Interviewer: A phenylalanine on a helix of our target, a YlbF family regulator, meets side chains from two binder helices. Here are the sequences.

Target: MNEIKDCIDALLAAVQNSEEYQEFMKYKALVEQDPGLMERVNAFRANNFRLQNEANRDELFRVTEQLNRESRELRSDPLVNAFLDAELALCKLMQRICKSLTEGIELDVPEL

Starting minibinder: SSLIESEIKLLKIILEEAERQGKPKEAEMAKILIKRGKKIADALEEAEKENPEKAKQLSVVLDNWTYMSMKFIPEFIKNLN

Co-folded model of the target and the binder:
């Protein structure tokens, strides 16, 4: 347990020192200075998630046209665009870590 | 693609633990994320075979799913007993 904990601490430190994390924290702080702006970002996220969950597979492309237009309008604010890019980059870094752990340990789960 | 599939495996592990701990809201969210992830992966695979530019149109929903998953997973783990 102590050896694993030390590795976890080192991984956390590496993530916190990454460009992805530092860019995310920088733009998060800037967007948070305008609570109305963060609220608009979060409203888009919630709407995006709801619409894609309600759409069947064939409907995904029709829904994406609407969401892409809404995303372009939201991202016309350069601060929002930079924030969303930085956030996604951090999320992708986290996904790569999760992928490495999940596949490296060969955790297979029953079919759902 | 392969990142989506790896994340779905993690979500399935989380779903089993959420059911074992009697956390129905978390189990439901995991089920939603698994189902949506599978649909996005299938649509991406099909679109890539047809036209790589069509696959790029799905980025807005993939990016949102990525965000929602990476928000949910750490929060679930933080609240484990």

How should we read the rounds?

Designer: Every structure and binding effect here comes from calculation, not experiment. Each round mutates the template, the best binder so far. Mutated residues are the binder's, and the partners they touch are the target's.

Interviewer: What happens with valine in place of Leu33, serine in place of Lys39, tyrosine in place of Gln57 and threonine in place of Val61?

Designer: Leu33 touches that phenylalanine, Phe49, while Val61 meets Gln52 and Thr64. The predicted effect is negative. Thr61 hydrogen-bonds to Thr64, but binder positions 32 and 33 lose Phe49, probably leaving its ring less covered.

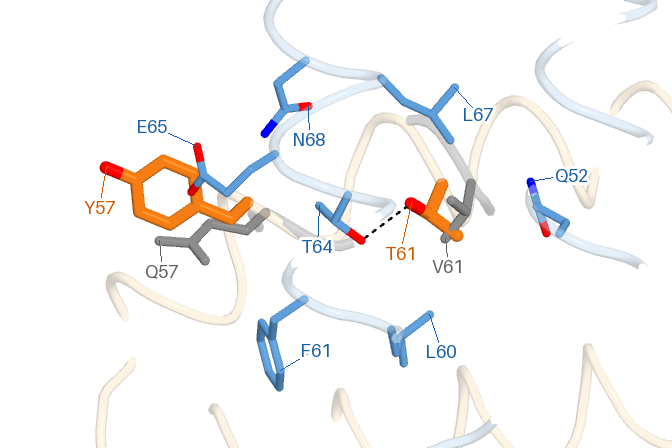
Threonine in place of Val61 and tyrosine in place of Gln57 near target Thr64 and Asn68, with old side chains gray, new ones orange and the target blue. The close-ups each come from a single predicted structure, whose polar contacts are dashed; only those that persist from model to model count as bonds in the text.

Interviewer: And isoleucine in place of Lys12, glutamate in place of Asp42 and leucine in place of Val61?

Designer: Lys12 touches Val109 and Leu112; Asp42 has no steady partner. A predicted gain makes this the template. Ile12 adds Pro110, and Leu61 trades Thr64 for Leu60. Either nonpolar contact could help.

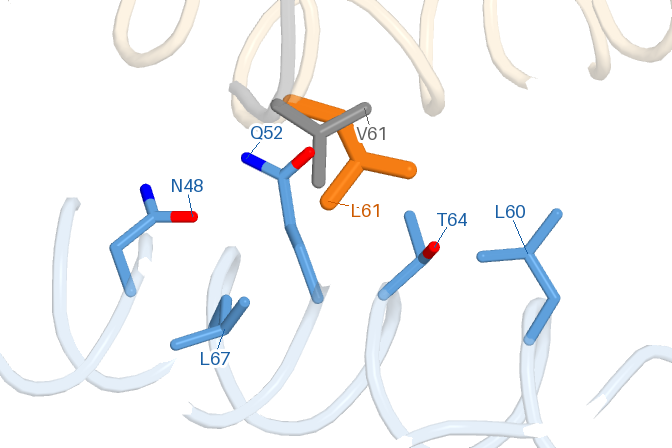
Leucine in place of Val61, near target Gln52 and Leu60.

Interviewer: Leucine in place of Ile32, tryptophan in place of Lys39 and serine in place of Leu61?

Designer: Ile32 meets Phe49, Lys39 bonds to Ala55's backbone, and Leu61 rests against Gln52 and Leu60. This brings a predicted loss. Ser61 bonds to Thr64 but seems too small to preserve leucine's packing.

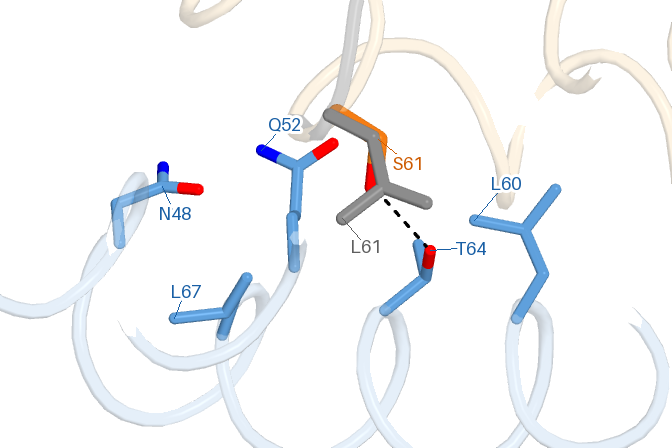
Serine in place of Leu61, near target Gln52 and Thr64.

Interviewer: What about phenylalanine in place of Ser6, threonine in place of Ile12 and glutamate in place of Pro52?

Designer: Ser6 hydrogen-bonds to Glu103, and Ile12 covers the target's nonpolar tail. The prediction is negative. Phe6 adds packing but cannot make that bond, and Thr12 keeps only Leu112; either may matter.

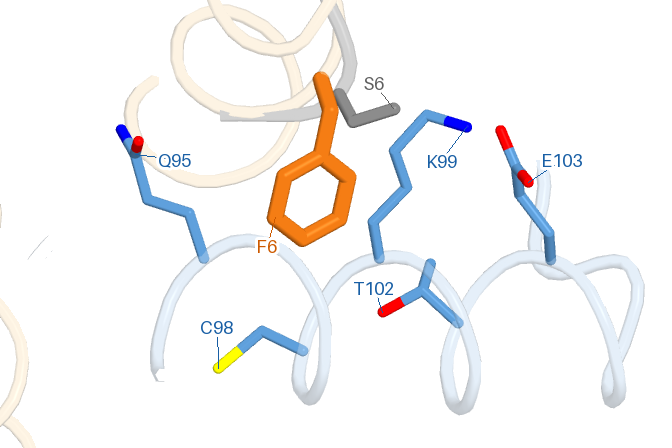
Phenylalanine in place of Ser6, near target Lys99 and Glu103.

Interviewer: Alanine in place of Leu3, valine in place of Met29 and phenylalanine in place of Leu33?

Designer: Leu3 spans Gln95, Arg96 and Lys99; the others touch Phe49. A loss is predicted. Ala3 retains only Gln95 and Val29 leaves Phe49, suggesting both are too short.

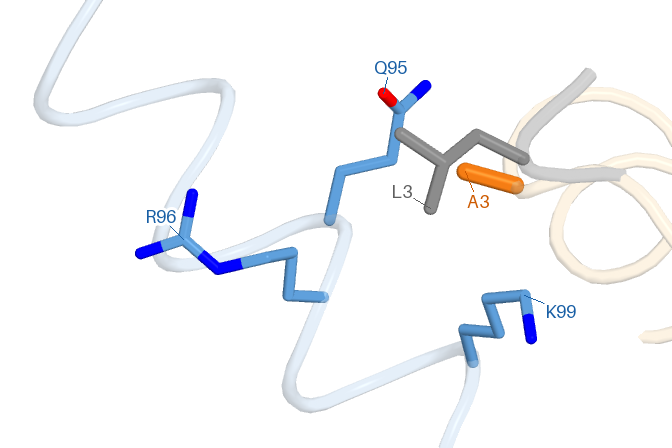
Alanine in place of Leu3, near target Gln95 and Lys99.

Interviewer: Tyrosine in place of Ile13, valine in place of Lys54, histidine in place of Asn64 and tyrosine in place of Trp65?

Designer: Ile13 touches Val109, Lys54 meets Phe61, and Asn64 bonds to Arg45's backbone. The predicted effect is negative. Tyr13 loses Val109, and although His64 adds a bond to Asn48, nearby backbone bonds disappear. The rings may fit poorly.

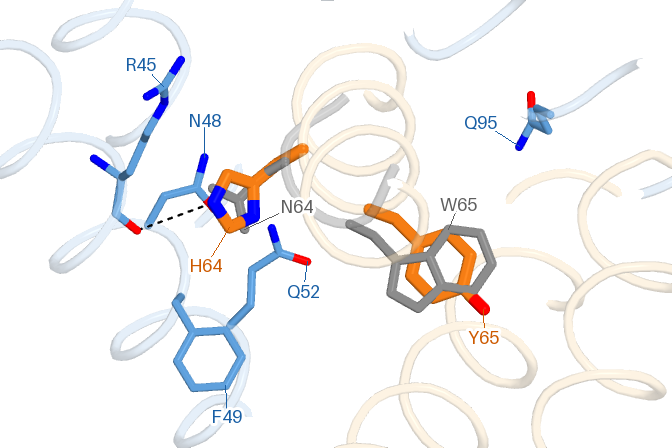
Histidine in place of Asn64 and tyrosine in place of Trp65, near target Asn48 and Phe49.

Interviewer: Phenylalanine in place of Leu3, isoleucine in place of Leu61, valine in place of Thr66 and arginine in place of Tyr67?

Designer: Thr66 touches Leu88 and Gln95; Tyr67 bonds to Arg45 and leans on Glu87. The predicted loss is large. Arg67 forms a salt bridge with Glu87, but the target's nearby Arg45 and Arg75 probably repel it.

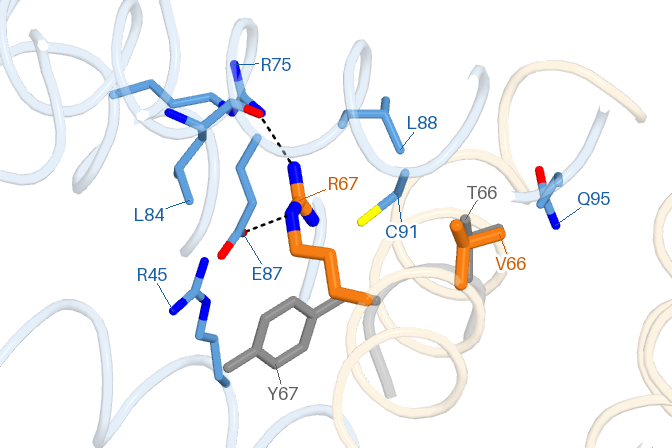
Arginine in place of Tyr67 and valine in place of Thr66, near target Arg45, Arg75 and Glu87.

Interviewer: How about leucine in place of Met29 and histidine in place of Asn64?

Designer: Both original residues touch Phe49. The predicted effect is negative. Their replacements keep that contact, but binder Leu33 loses it, as with the earlier histidine, which may disturb its neighbours.

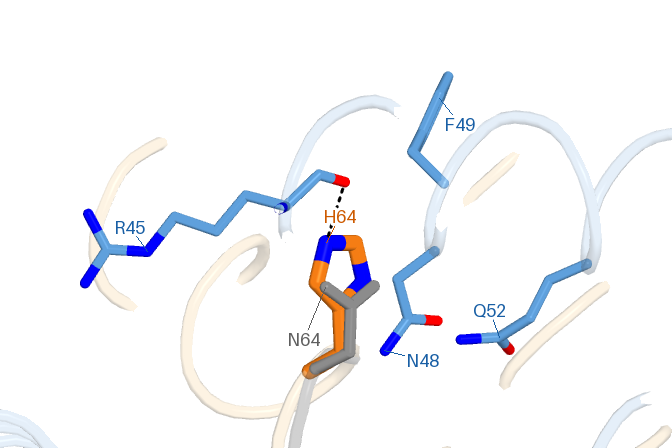
Histidine in place of Asn64, near target Arg45 and Phe49.

Interviewer: Methionine in place of Leu3, leucine in place of Glu7, glutamate in place of Arg36 and isoleucine in place of Leu61?

Designer: Glu7 grazes Gln95, and Arg36 lies along Gln52 and Asn53. Predicted binding is essentially unchanged, so the template stays. Met3, Glu36 and Ile61 preserve their predecessors' packing, perhaps explaining the tolerance.

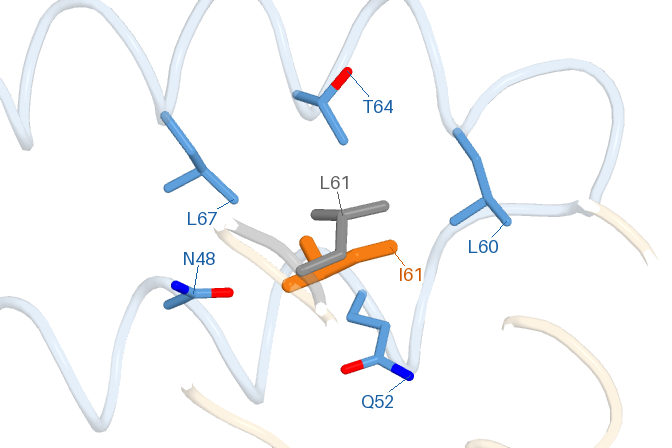
Isoleucine in place of Leu61, near target Leu60 and Thr64.

Interviewer: And methionine in place of Arg36 with arginine in place of Lys54?

Designer: Arg36 bonds to Gln52's backbone, and Lys54 rests on Phe61. The predicted effect is positive, and both mutations enter the template. Arg54 keeps Phe61, while Met36 gives up the bond but reaches Phe49. Its flexible, nonpolar chain plausibly suits that ring, though neither mutation is tested alone.

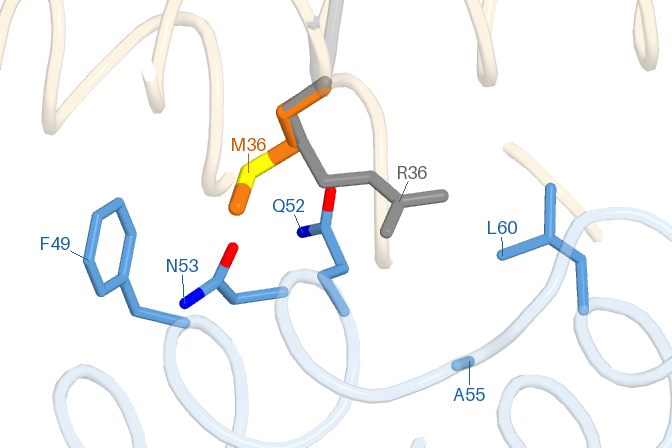
Methionine in place of Arg36, near target Phe49 and Gln52.

Interviewer: Histidine in place of Leu58, glutamine in place of Leu61 and leucine in place of Tyr67?

Designer: The originals touch Phe61, Leu60 and Arg45, respectively. A large loss is predicted. All those contacts vanish, and binder Arg54 also leaves Phe61. Polar replacements probably suit the target's Leu60 and Phe61 patch poorly.

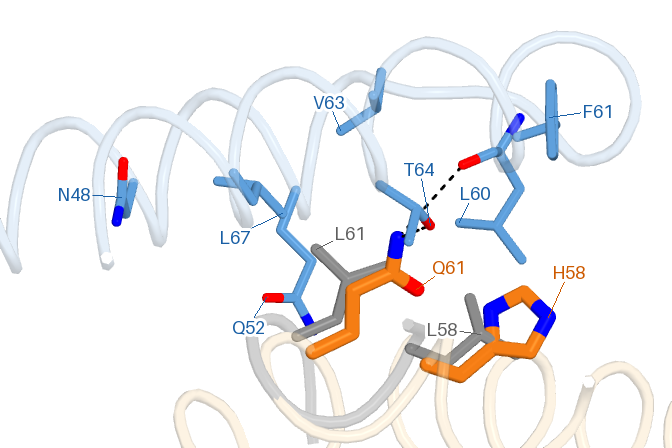
Glutamine in place of Leu61 and histidine in place of Leu58, near target Leu60 and Phe61.

Interviewer: Lysine in place of Ile32, lysine in place of Arg54 and valine in place of Leu61?

Designer: The outgoing residues meet Phe49, Phe61 and Leu60, respectively. The predicted effect is about neutral, and the template stands. Lys32 loses Phe49, but new packing against target Phe61 may compensate.

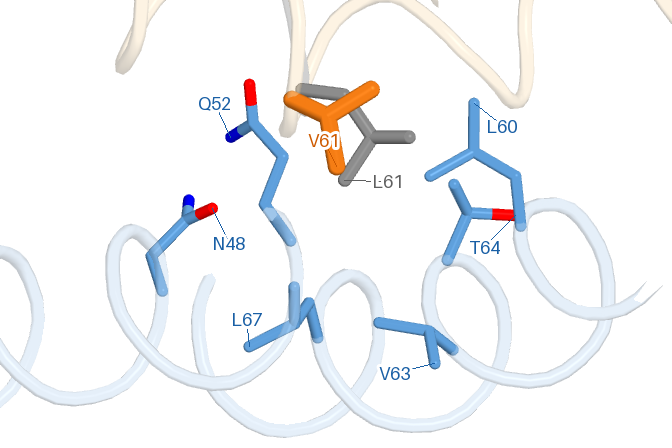
Valine in place of Leu61, near target Gln52 and Thr64.

Interviewer: Arginine in place of both Lys31 and Lys35, glutamate in place of Asn64 and valine in place of Tyr67?

Designer: The lysines lack steady partners; Asn64 and Tyr67 hydrogen-bond to Arg45. This is a predicted gain, and all four carry forward. Glu64 forms a salt bridge with Arg45 and touches Phe44, while Val67 reaches Leu88 and Cys91. Charge pairing and compact packing may both contribute.

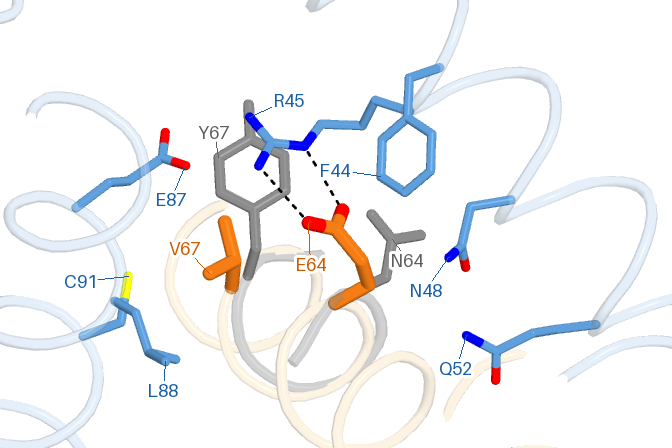
Glutamate in place of Asn64 and valine in place of Tyr67, near target Arg45 and Leu88.

Interviewer: Leucine in place of both Ser6 and Ile12, tyrosine in place of Arg35 and glutamine in place of Val67?

Designer: Ser6 bonds to Glu103, Arg35 brushes Asn53, and Ile12 and Val67 cover nonpolar patches. The predicted effect is strongly negative. The binder cannot be placed reliably, so contacts offer no explanation.

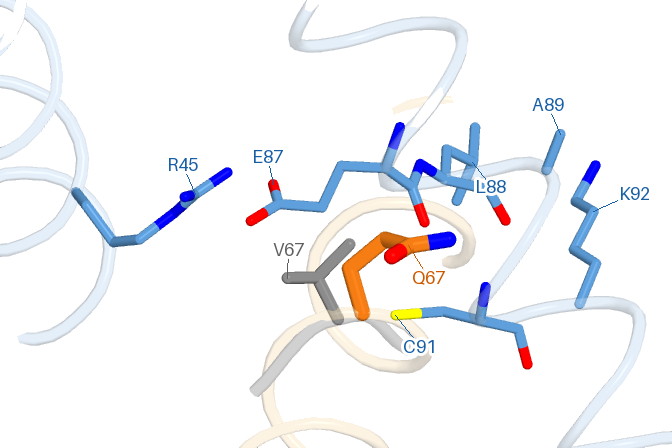
Glutamine in place of Val67, overlaid on the template's pose near target Leu88 and Cys91.

Interviewer: Asparagine in place of both Met36 and Glu64, lysine in place of Arg54 and isoleucine in place of Leu61?

Designer: Met36 touches Phe49, and Glu64 pairs with Arg45. The prediction hardly moves, leaving the template alone. Asn36 loses Phe49, but Asn64 hydrogen-bonds to Arg45 and binder Leu33 regains Phe49, possibly balancing things.

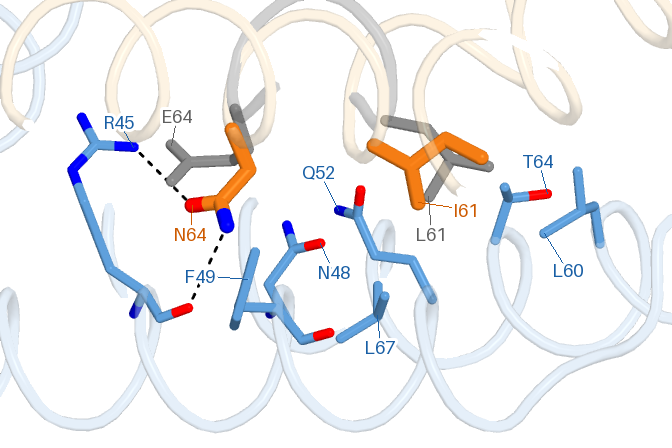
Isoleucine in place of Leu61 and asparagine in place of Glu64, near target Arg45 and Gln52.

Interviewer: Glutamine in place of Trp65 and valine in place of Met68?

Designer: Trp65 skims Gln52 and Gln95, while Met68 touches Phe49. The result is a predicted loss. Val68 keeps Phe49, but Gln65 has no steady partner and binder Glu42 loses its salt bridge to Arg57. Smaller side chains may let the interface shift.

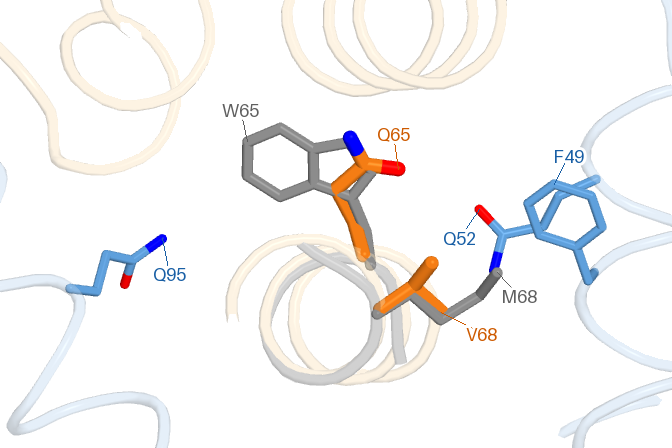
Valine in place of Met68 and glutamine in place of Trp65, near target Phe49 and Gln95.

Interviewer: Which design comes out best?

Designer: The template from round thirteen, predicted to be far better than the start. It carries Ile12, Arg31, Arg35, Met36, Glu42, Arg54, Leu61, Glu64 and Val67.

Final sequence: SSLIESEIKLLIIILEEAERQGKPKEAEMARILIRMGKKIAEALEEAEKENPERAKQLSVLLDEWTVMSMKFIPEFIKNLN

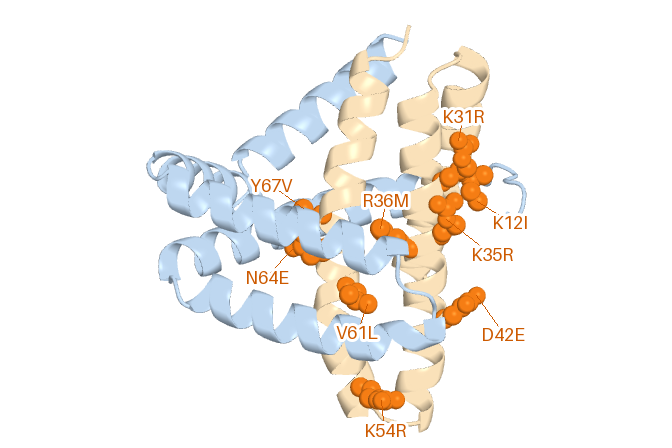
The final complex, with the target pale blue, the binder pale orange and changed side chains as orange spheres.

Interviewer: So what does this target want?

Designer: Mutations come in groups, so individual preferences are inferences. The predictions favor nonpolar cover for target Phe49 from binder positions 29, 32, 36 and 68. They also favor Leu3 along Gln95 and Lys99, Ser6 bonding to Glu103, isoleucines at 12 and 13 against the target's tail, and Leu58 on Phe61.

Binder position 61 accepts leucine, isoleucine or valine. Position 64 suits glutamate or asparagine facing Arg45, and 67 suits valine against Leu88 and Cys91. The predictions argue against polar side chains at 58 and 61, histidine at 64, positive charge at 67, and shortening 3, 29 or 68.